Mutations in a minibinder designed against a DUF305 domain-containing protein

The target is a DUF305 domain-containing protein from Burkholderiales.

Target sequence: MPPAMMSKDSQNMKMDQHSTAMHKSMMSGMDDMKKLPMSGDVDRDFAVMMRAHHQQGVNMAETQLLHGKSAEMKAMAKNIIKAQKKEIAKFDQWLAKQSTR

Starting binder sequence: MSKEEIYVKSFVLPLSVLATFYLVGDEEDTEEARDDLIDFLRELGLSEEEIEEIIERVEEGLEKVKEGGEEALDEVMDEFEKMAKEVVKEVMQ

The predicted pose of the binder on its target:
Amino acid sequence: MPPAMMSKDSQNMKMDQHSTAMHKSMMSGMDDMKKLPMSGDVDRDFAVMMRAHHQQGVNMAETQLLHGKSAEMKAMAKNIIKAQKKEIAKFDQWLAKQSTR
Amino acid sequence: MSKEEIYVKSFVLPLSVLATFYLVGDEEDTEEARDDLIDFLRELGLSEEEIEEIIERVEEGLEKVKEGGEEALDEVMDEFEKMAKEVVKEVMQ
């Protein structure tokens, strides 16, 4: 990028604080996913990893629903929250059955 | 994750969704989220009386969110997480 265009565009760019917060939350969630222990059982590892993925999707969608400007994107966020909440519940029920008290 | 940790997370998620829908003022989706929470509590094995007590505490938290708006949301969610840990611990005894 040209230095003047890069410098001037950076000075005039306004970052929505919620967009920045969403990005930071996503980066933190990816770091958490990197730390998830692998059991070596594909079924258990799928449930654990996909649950973590869905939780980050819900977090992002909640930010969009609370702070987004587009009615279409808010509607998509709401649908994502509802669908992924249900899938997370199923993963949790299955995982709980695999764990003994 | 231990079984206790799984249950706490399973309780906190619907609480977060409920508080978010409540804050944005979507009555239909708020009611559905409330029903989903009640269903979870029934599957956890709580009596209807115990569920009613928990829902009353949840409604008190939602009123704080209504009064304080999004600024109150973090504090209310901390309170909800503490409640979730308390409830799950008692169920698993």
């Amino acid at each position: 990028m040209p230095p003047a265009m890069m410098s001037k565009d950076s000075q005039n760019m306004k970052m929505d604080q919620h967009s920045t917060a969403m990005h930071k939350s996503m980066m933190s969630g990816m770091d958490d996913m990197k730390k998830l222990p692998m059991s070596g059982d594909v079924d258990r590892d799928f449930a654990v990893m996909m649950r973590a993925h869905h939780q980050q999707g819900v977090n992002m969608a909640e930010t969009q629903l609370l702070h987004g400007k587009s009615a279409e994107m808010k509607a998509m966020a709401k649908n994502i929250i509802k669908a992924q909440k249900k899938e997370i519940a199923k993963f949790d029920q299955w995982l709980a059955k695999q764990s003994t008290r | 994750m231990s079984k206790e940790e799984i249950y706490v997370k399973s309780f906190v998620l619907p609480l977060s969704v409920l508080a978010t829908f409540y804050l944005v003022g979507d009555e239909e989706d708020t009611e559905e989220a409330r029903d989903d929470l009640i269903d979870f509590l029934r599957e956890l094995g709580l009596s209807e009386e115990e569920i009613e007590e928990i829902i009353e505490r949840v409604e008190e938290g939602l009123e704080k969110v209504k009064e304080g708006g999004e600024e109150a949301l973090d504090e209310v969610m901390d309170e909800f997480e503490k409640m979730a840990k308390e409830v799950v611990k008692e169920v698993m005894q």

All structures and binding outcomes here are computed predictions, with no affinity measurements behind them.

Round 1 tests K9L, in the binder's first helix. Per the model, binding moves downward relative to the starting design, which remains the incumbent. K9 lies against target R51, and leucine keeps that contact while adding a backbone hydrogen bond to it. These contacts do not explain the decline, though a hydrophobic side chain may be poorly suited to such a polar neighbor.

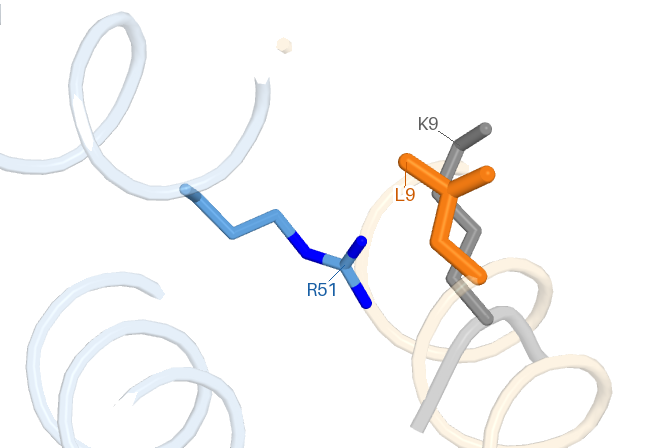
K9L beside target R51, with the old side chain in gray, the new one in orange and target residues in blue. Here and below, any dashes link polar atoms that lie close in one sampled model; only those that persist from model to model count as bonds in the text.

Round 2 introduces D36E in the second helix, and predicted binding persists essentially unchanged. Aspartate and glutamate both form a salt bridge with target K85. The flexible lysine can probably accommodate either length of acid, and the incumbent keeps D36.

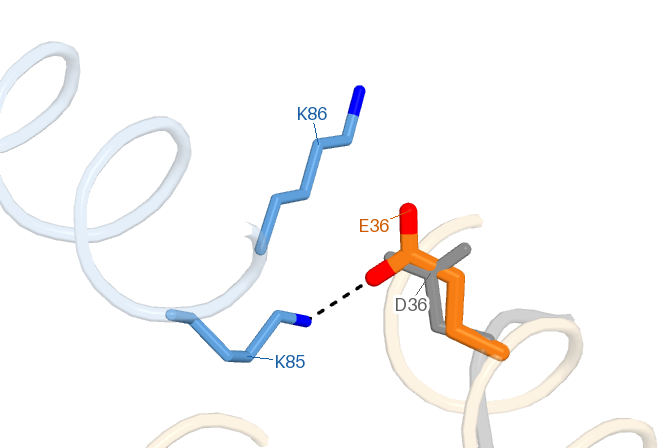
D36E with target K85 and K86.

In round 3, F21V makes for a far worse predicted binder and is discarded. F21, in the first helix, rests against target L65, K78, I81 and K82, where its ring can cover both hydrophobic side chains and the aliphatic stems of the lysines. With valine, the model finds no reliable binding arrangement. The smaller side chain presumably cannot span this patch.

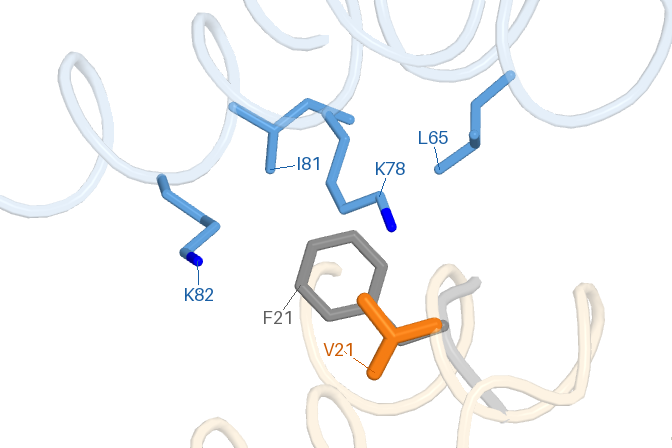
F21V overlaid on the incumbent's pose, with target L65, K78, I81 and K82.

After L73F in round 4, modelled binding moves neither up nor down to any clear degree. L73, in the fourth helix, only grazes target L66, and phenylalanine makes no consistent contact with the target. The added bulk appears to have nothing to engage, and L73 stays.

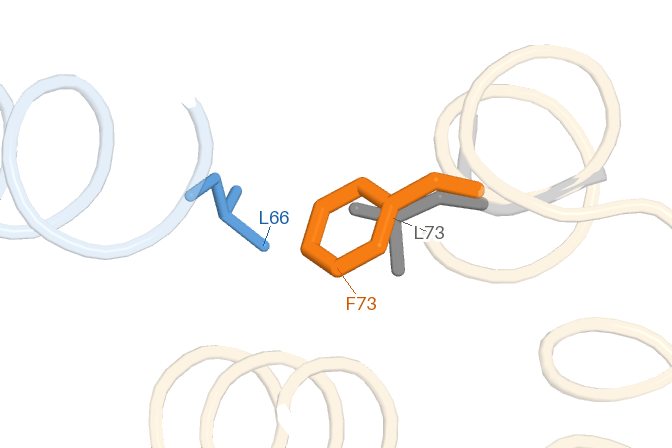
L73F near target L66.

Round 5 brings V24R, and predicted binding deteriorates sharply relative to the incumbent. V24, late in the first helix, sits against target L65 and L66, whereas the arginine variant cannot be placed on the target with confidence. A long, charged side chain is probably hard to fit against these leucines, and the mutation is dropped.

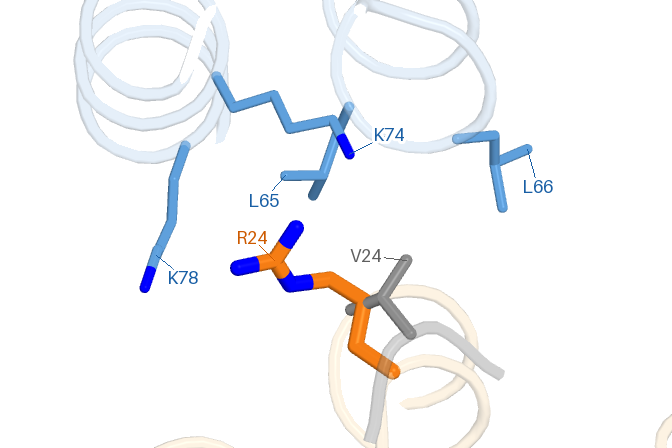
V24R overlaid on the incumbent's pose, with target L65, L66, K74 and K78.

In round 6, V24F makes for a much poorer binder in the model and is also dropped. Valine's contacts with target L65 and L66 again give way to an uncertain binding arrangement. Phenylalanine is hydrophobic and uncharged, so the problem it shares with arginine is most likely size.

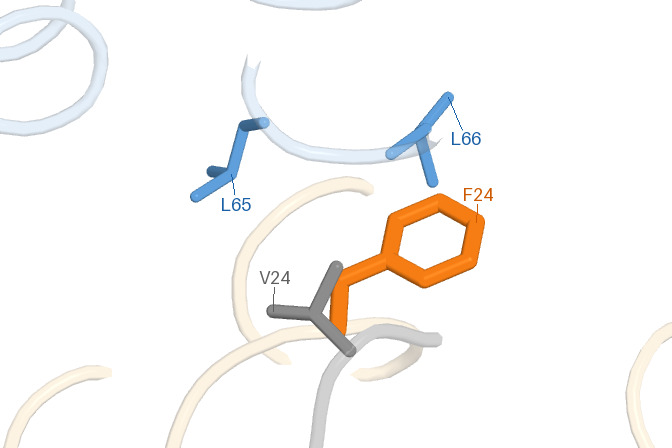
V24F overlaid on the incumbent's pose, with target L65 and L66.

Per the model, binding after F21R in round 7 moves steeply downward. No dependable complex emerges to replace the ring's contacts with target L65, K78, I81 and K82. Arginine is large but would bring a positive charge between the lysines. Taken with F21V, this suggests that the site needs both bulk and nonpolar character, and F21 is retained.

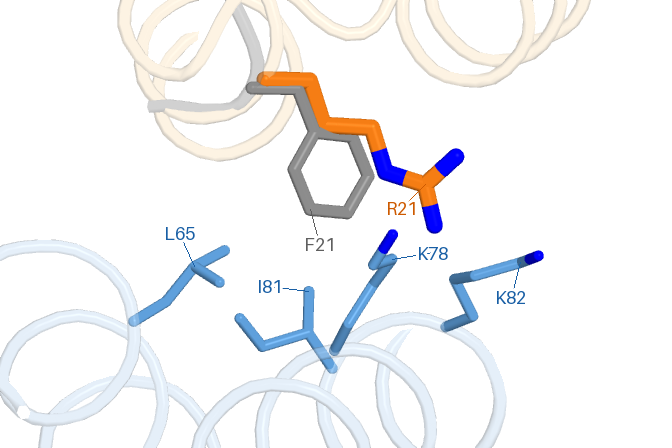
F21R overlaid on the incumbent's pose, with target L65, K78, I81 and K82.

Round 8 introduces L73M, and computed binding stays about the same. Like phenylalanine, methionine trades leucine's marginal contact with target L66 for no stable contact. The position seems to lie outside the working interface, and the incumbent stands.

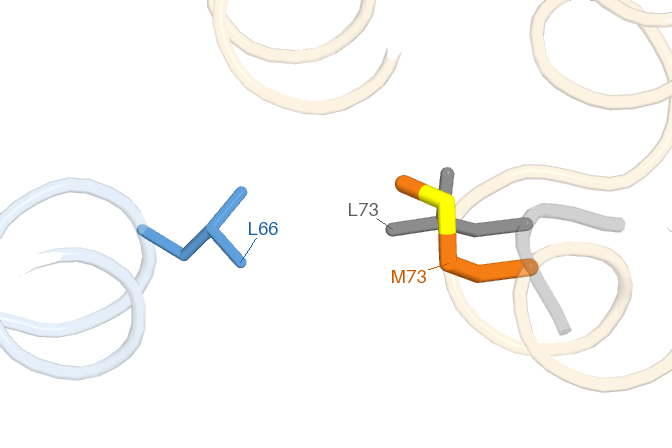
L73M near target L66.

In round 9, S10G makes for a practically unchanged predicted binder and is not kept. S10, in the first helix, forms a hydrogen bond with target D92, while glycine only brushes target R51 and D92. Elsewhere, binder L13 gains contact with target V58. Either the hydrogen bond contributes little or the new packing offsets its loss.

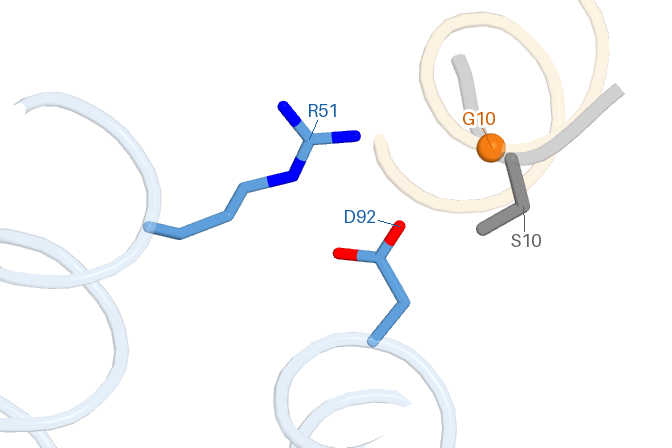
S10G with target R51 and D92.

With V17A in round 10, modelled binding moves downward. V17, a helical turn from binder F21, meets target I81 and K85, but alanine reaches only K85. The salt bridge between binder D29 and target K78 also disappears. Valine's branches probably complete the hydrophobic cover over target I81, although the lost bridge may share in the cost. V17 stays.

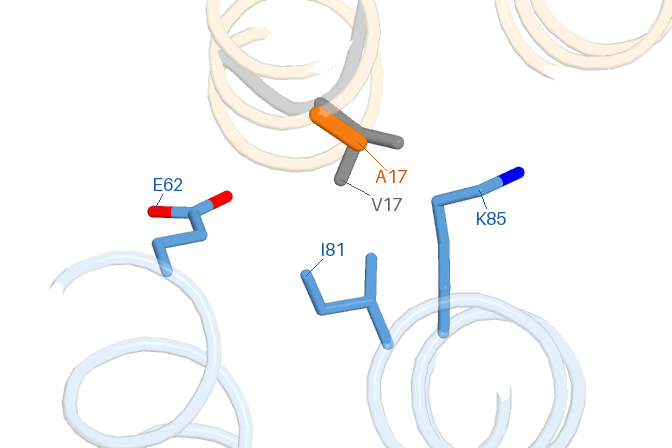
V17A with target E62, I81 and K85.

Round 11 tests V24A, and predicted binding improves, making this variant the incumbent. Valine touches target L65 and L66, whereas alanine touches only L65, so added contact does not account for the gain. Together with the arginine and phenylalanine results, this points to a cramped site where a smaller side chain lets the helix settle more comfortably. Alanine's strong preference for helices may also help.

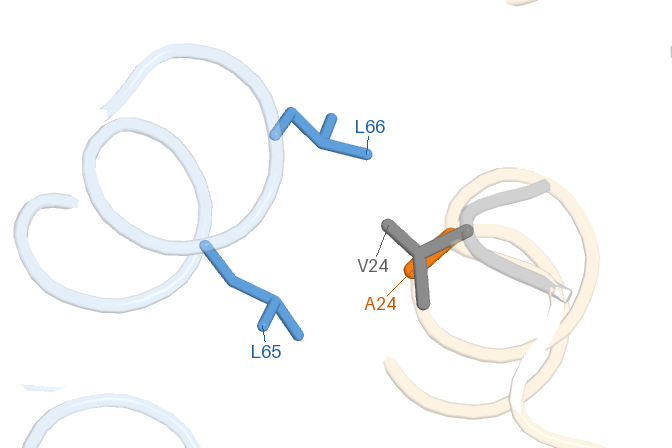
V24A with target L65 and L66.

In round 12, P14N makes for a far better predicted binder, and the incumbent now carries P14N+V24A. Both proline and asparagine make only glancing contact with target K85. Elsewhere, binder D36 gains packing against that lysine, and binder S10 loses some against target D92. These small shifts hardly explain so large a gain. A likelier cause is the backbone: proline lacks the amide hydrogen needed for regular helical bonding, and replacing it may relieve a distortion in the first helix, which supplies most of the interface.

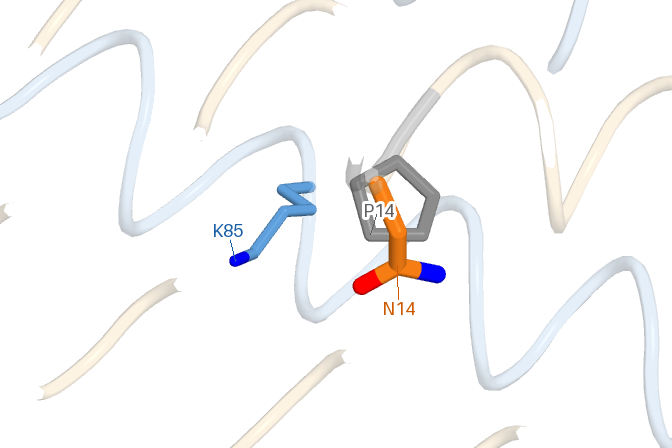
P14N near target K85.

Per the model, binding after S10A in round 13 shows no real movement from the new incumbent. The hydrogen bond to target D92 is lost, leaving faint contacts with target R51 and D92. Since glycine is tolerated too, the serine hydroxyl appears dispensable, but neither replacement offers an advantage and S10 remains.

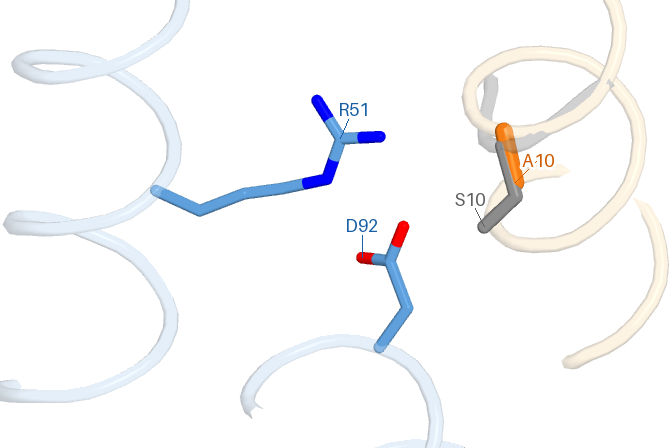
S10A with target R51 and D92.

Round 14 brings E70I in the fourth helix, and predicted binding holds roughly steady. Glutamate lies against target H67 and forms a hydrogen bond with it, while isoleucine keeps only the packing. Binder V17 gains a backbone hydrogen bond to target E62, and binder E32 loses its salt bridge to target K82. These changes may cancel or may each be minor, and the mutation is not adopted.

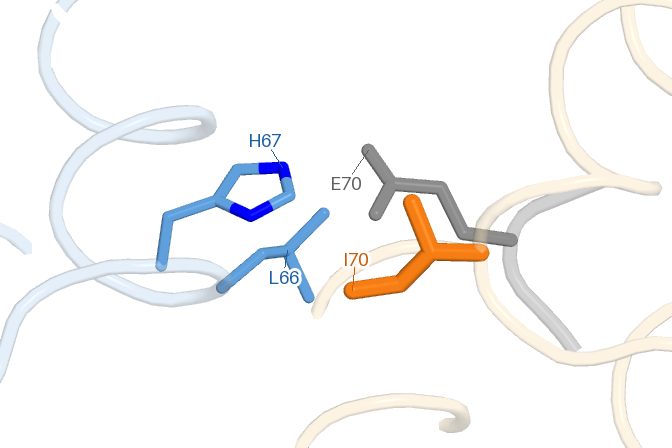
E70I with target L66 and H67.

In round 15, D26A makes for much the same binder in the model. D26, in the loop after the first helix, forms a salt bridge with target K78, which alanine scarcely reaches. Binder D29 also pairs with that lysine and may make the bridge redundant. The incumbent keeps D26.

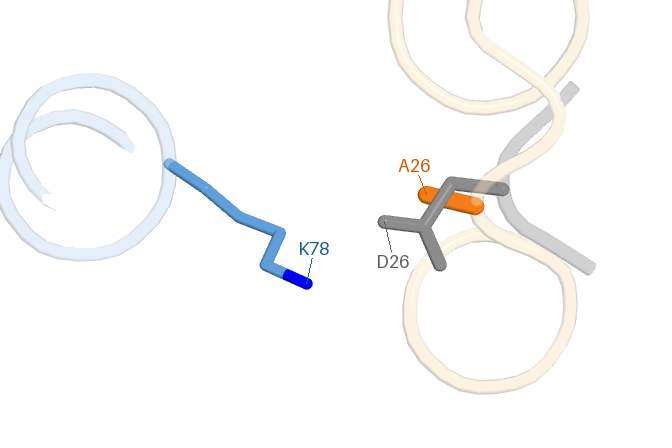
D26A near target K78.

After K3R in round 16, computed binding neither rises nor falls appreciably. K3, near the start of the first helix, contacts target A96, and arginine extends that contact to target S99 and T100. These residues lie in the target's terminal loop, whose likely mobility may limit the value of touching it. K3 is retained.

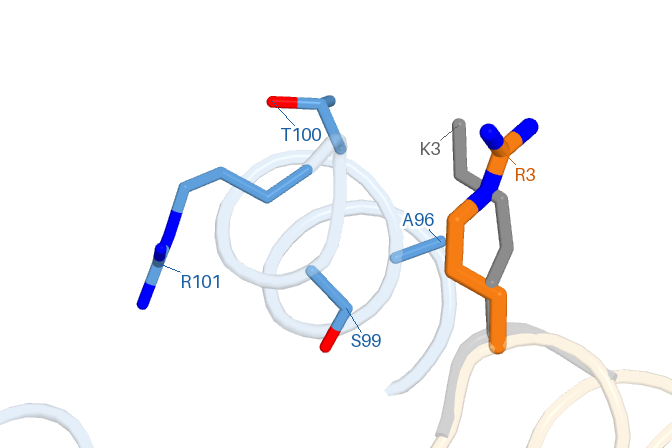
K3R with target A96, S99, T100 and R101.

The best design overall is P14N+V24A, which has a confidently modelled interface and is predicted to bind far better than the starting design.

Final binder sequence: MSKEEIYVKSFVLNLSVLATFYLAGDEEDTEEARDDLIDFLRELGLSEEEIEEIIERVEEGLEKVKEGGEEALDEVMDEFEKMAKEVVKEVMQ

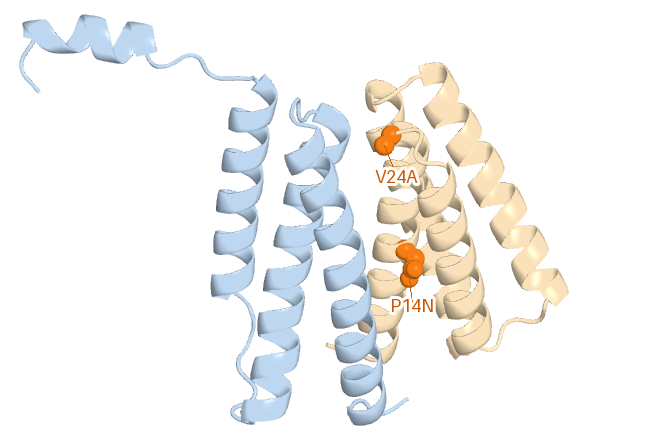
The final complex, with the target in pale blue, the binder in pale orange and the side chains at positions 14 and 24 as orange spheres.

Against this target, the predictions favor a proline-free first helix with side chains sized to their sites. Binder position 21 calls for a large nonpolar group such as phenylalanine over target L65, K78, I81 and K82. Position 17 does better with valine than alanine beside target I81, while position 24 does best with alanine beside target L65. Asparagine is preferred to proline at position 14, and lysine to leucine at position 9. Binder I6, Y7, L13, S16, T20 and L23 also line the interface, but their preferences are untested.

Acidic binder residues at 26, 29, 32 and 36 complement target K78, K82 and K85, although the bridge from D26 appears expendable and either acid serves at 36. The mutations tried at 3, 10, 70 and 73 make little predicted difference. The predictions argue most strongly against a small or charged residue at 21, bulk at 24 and proline at 14.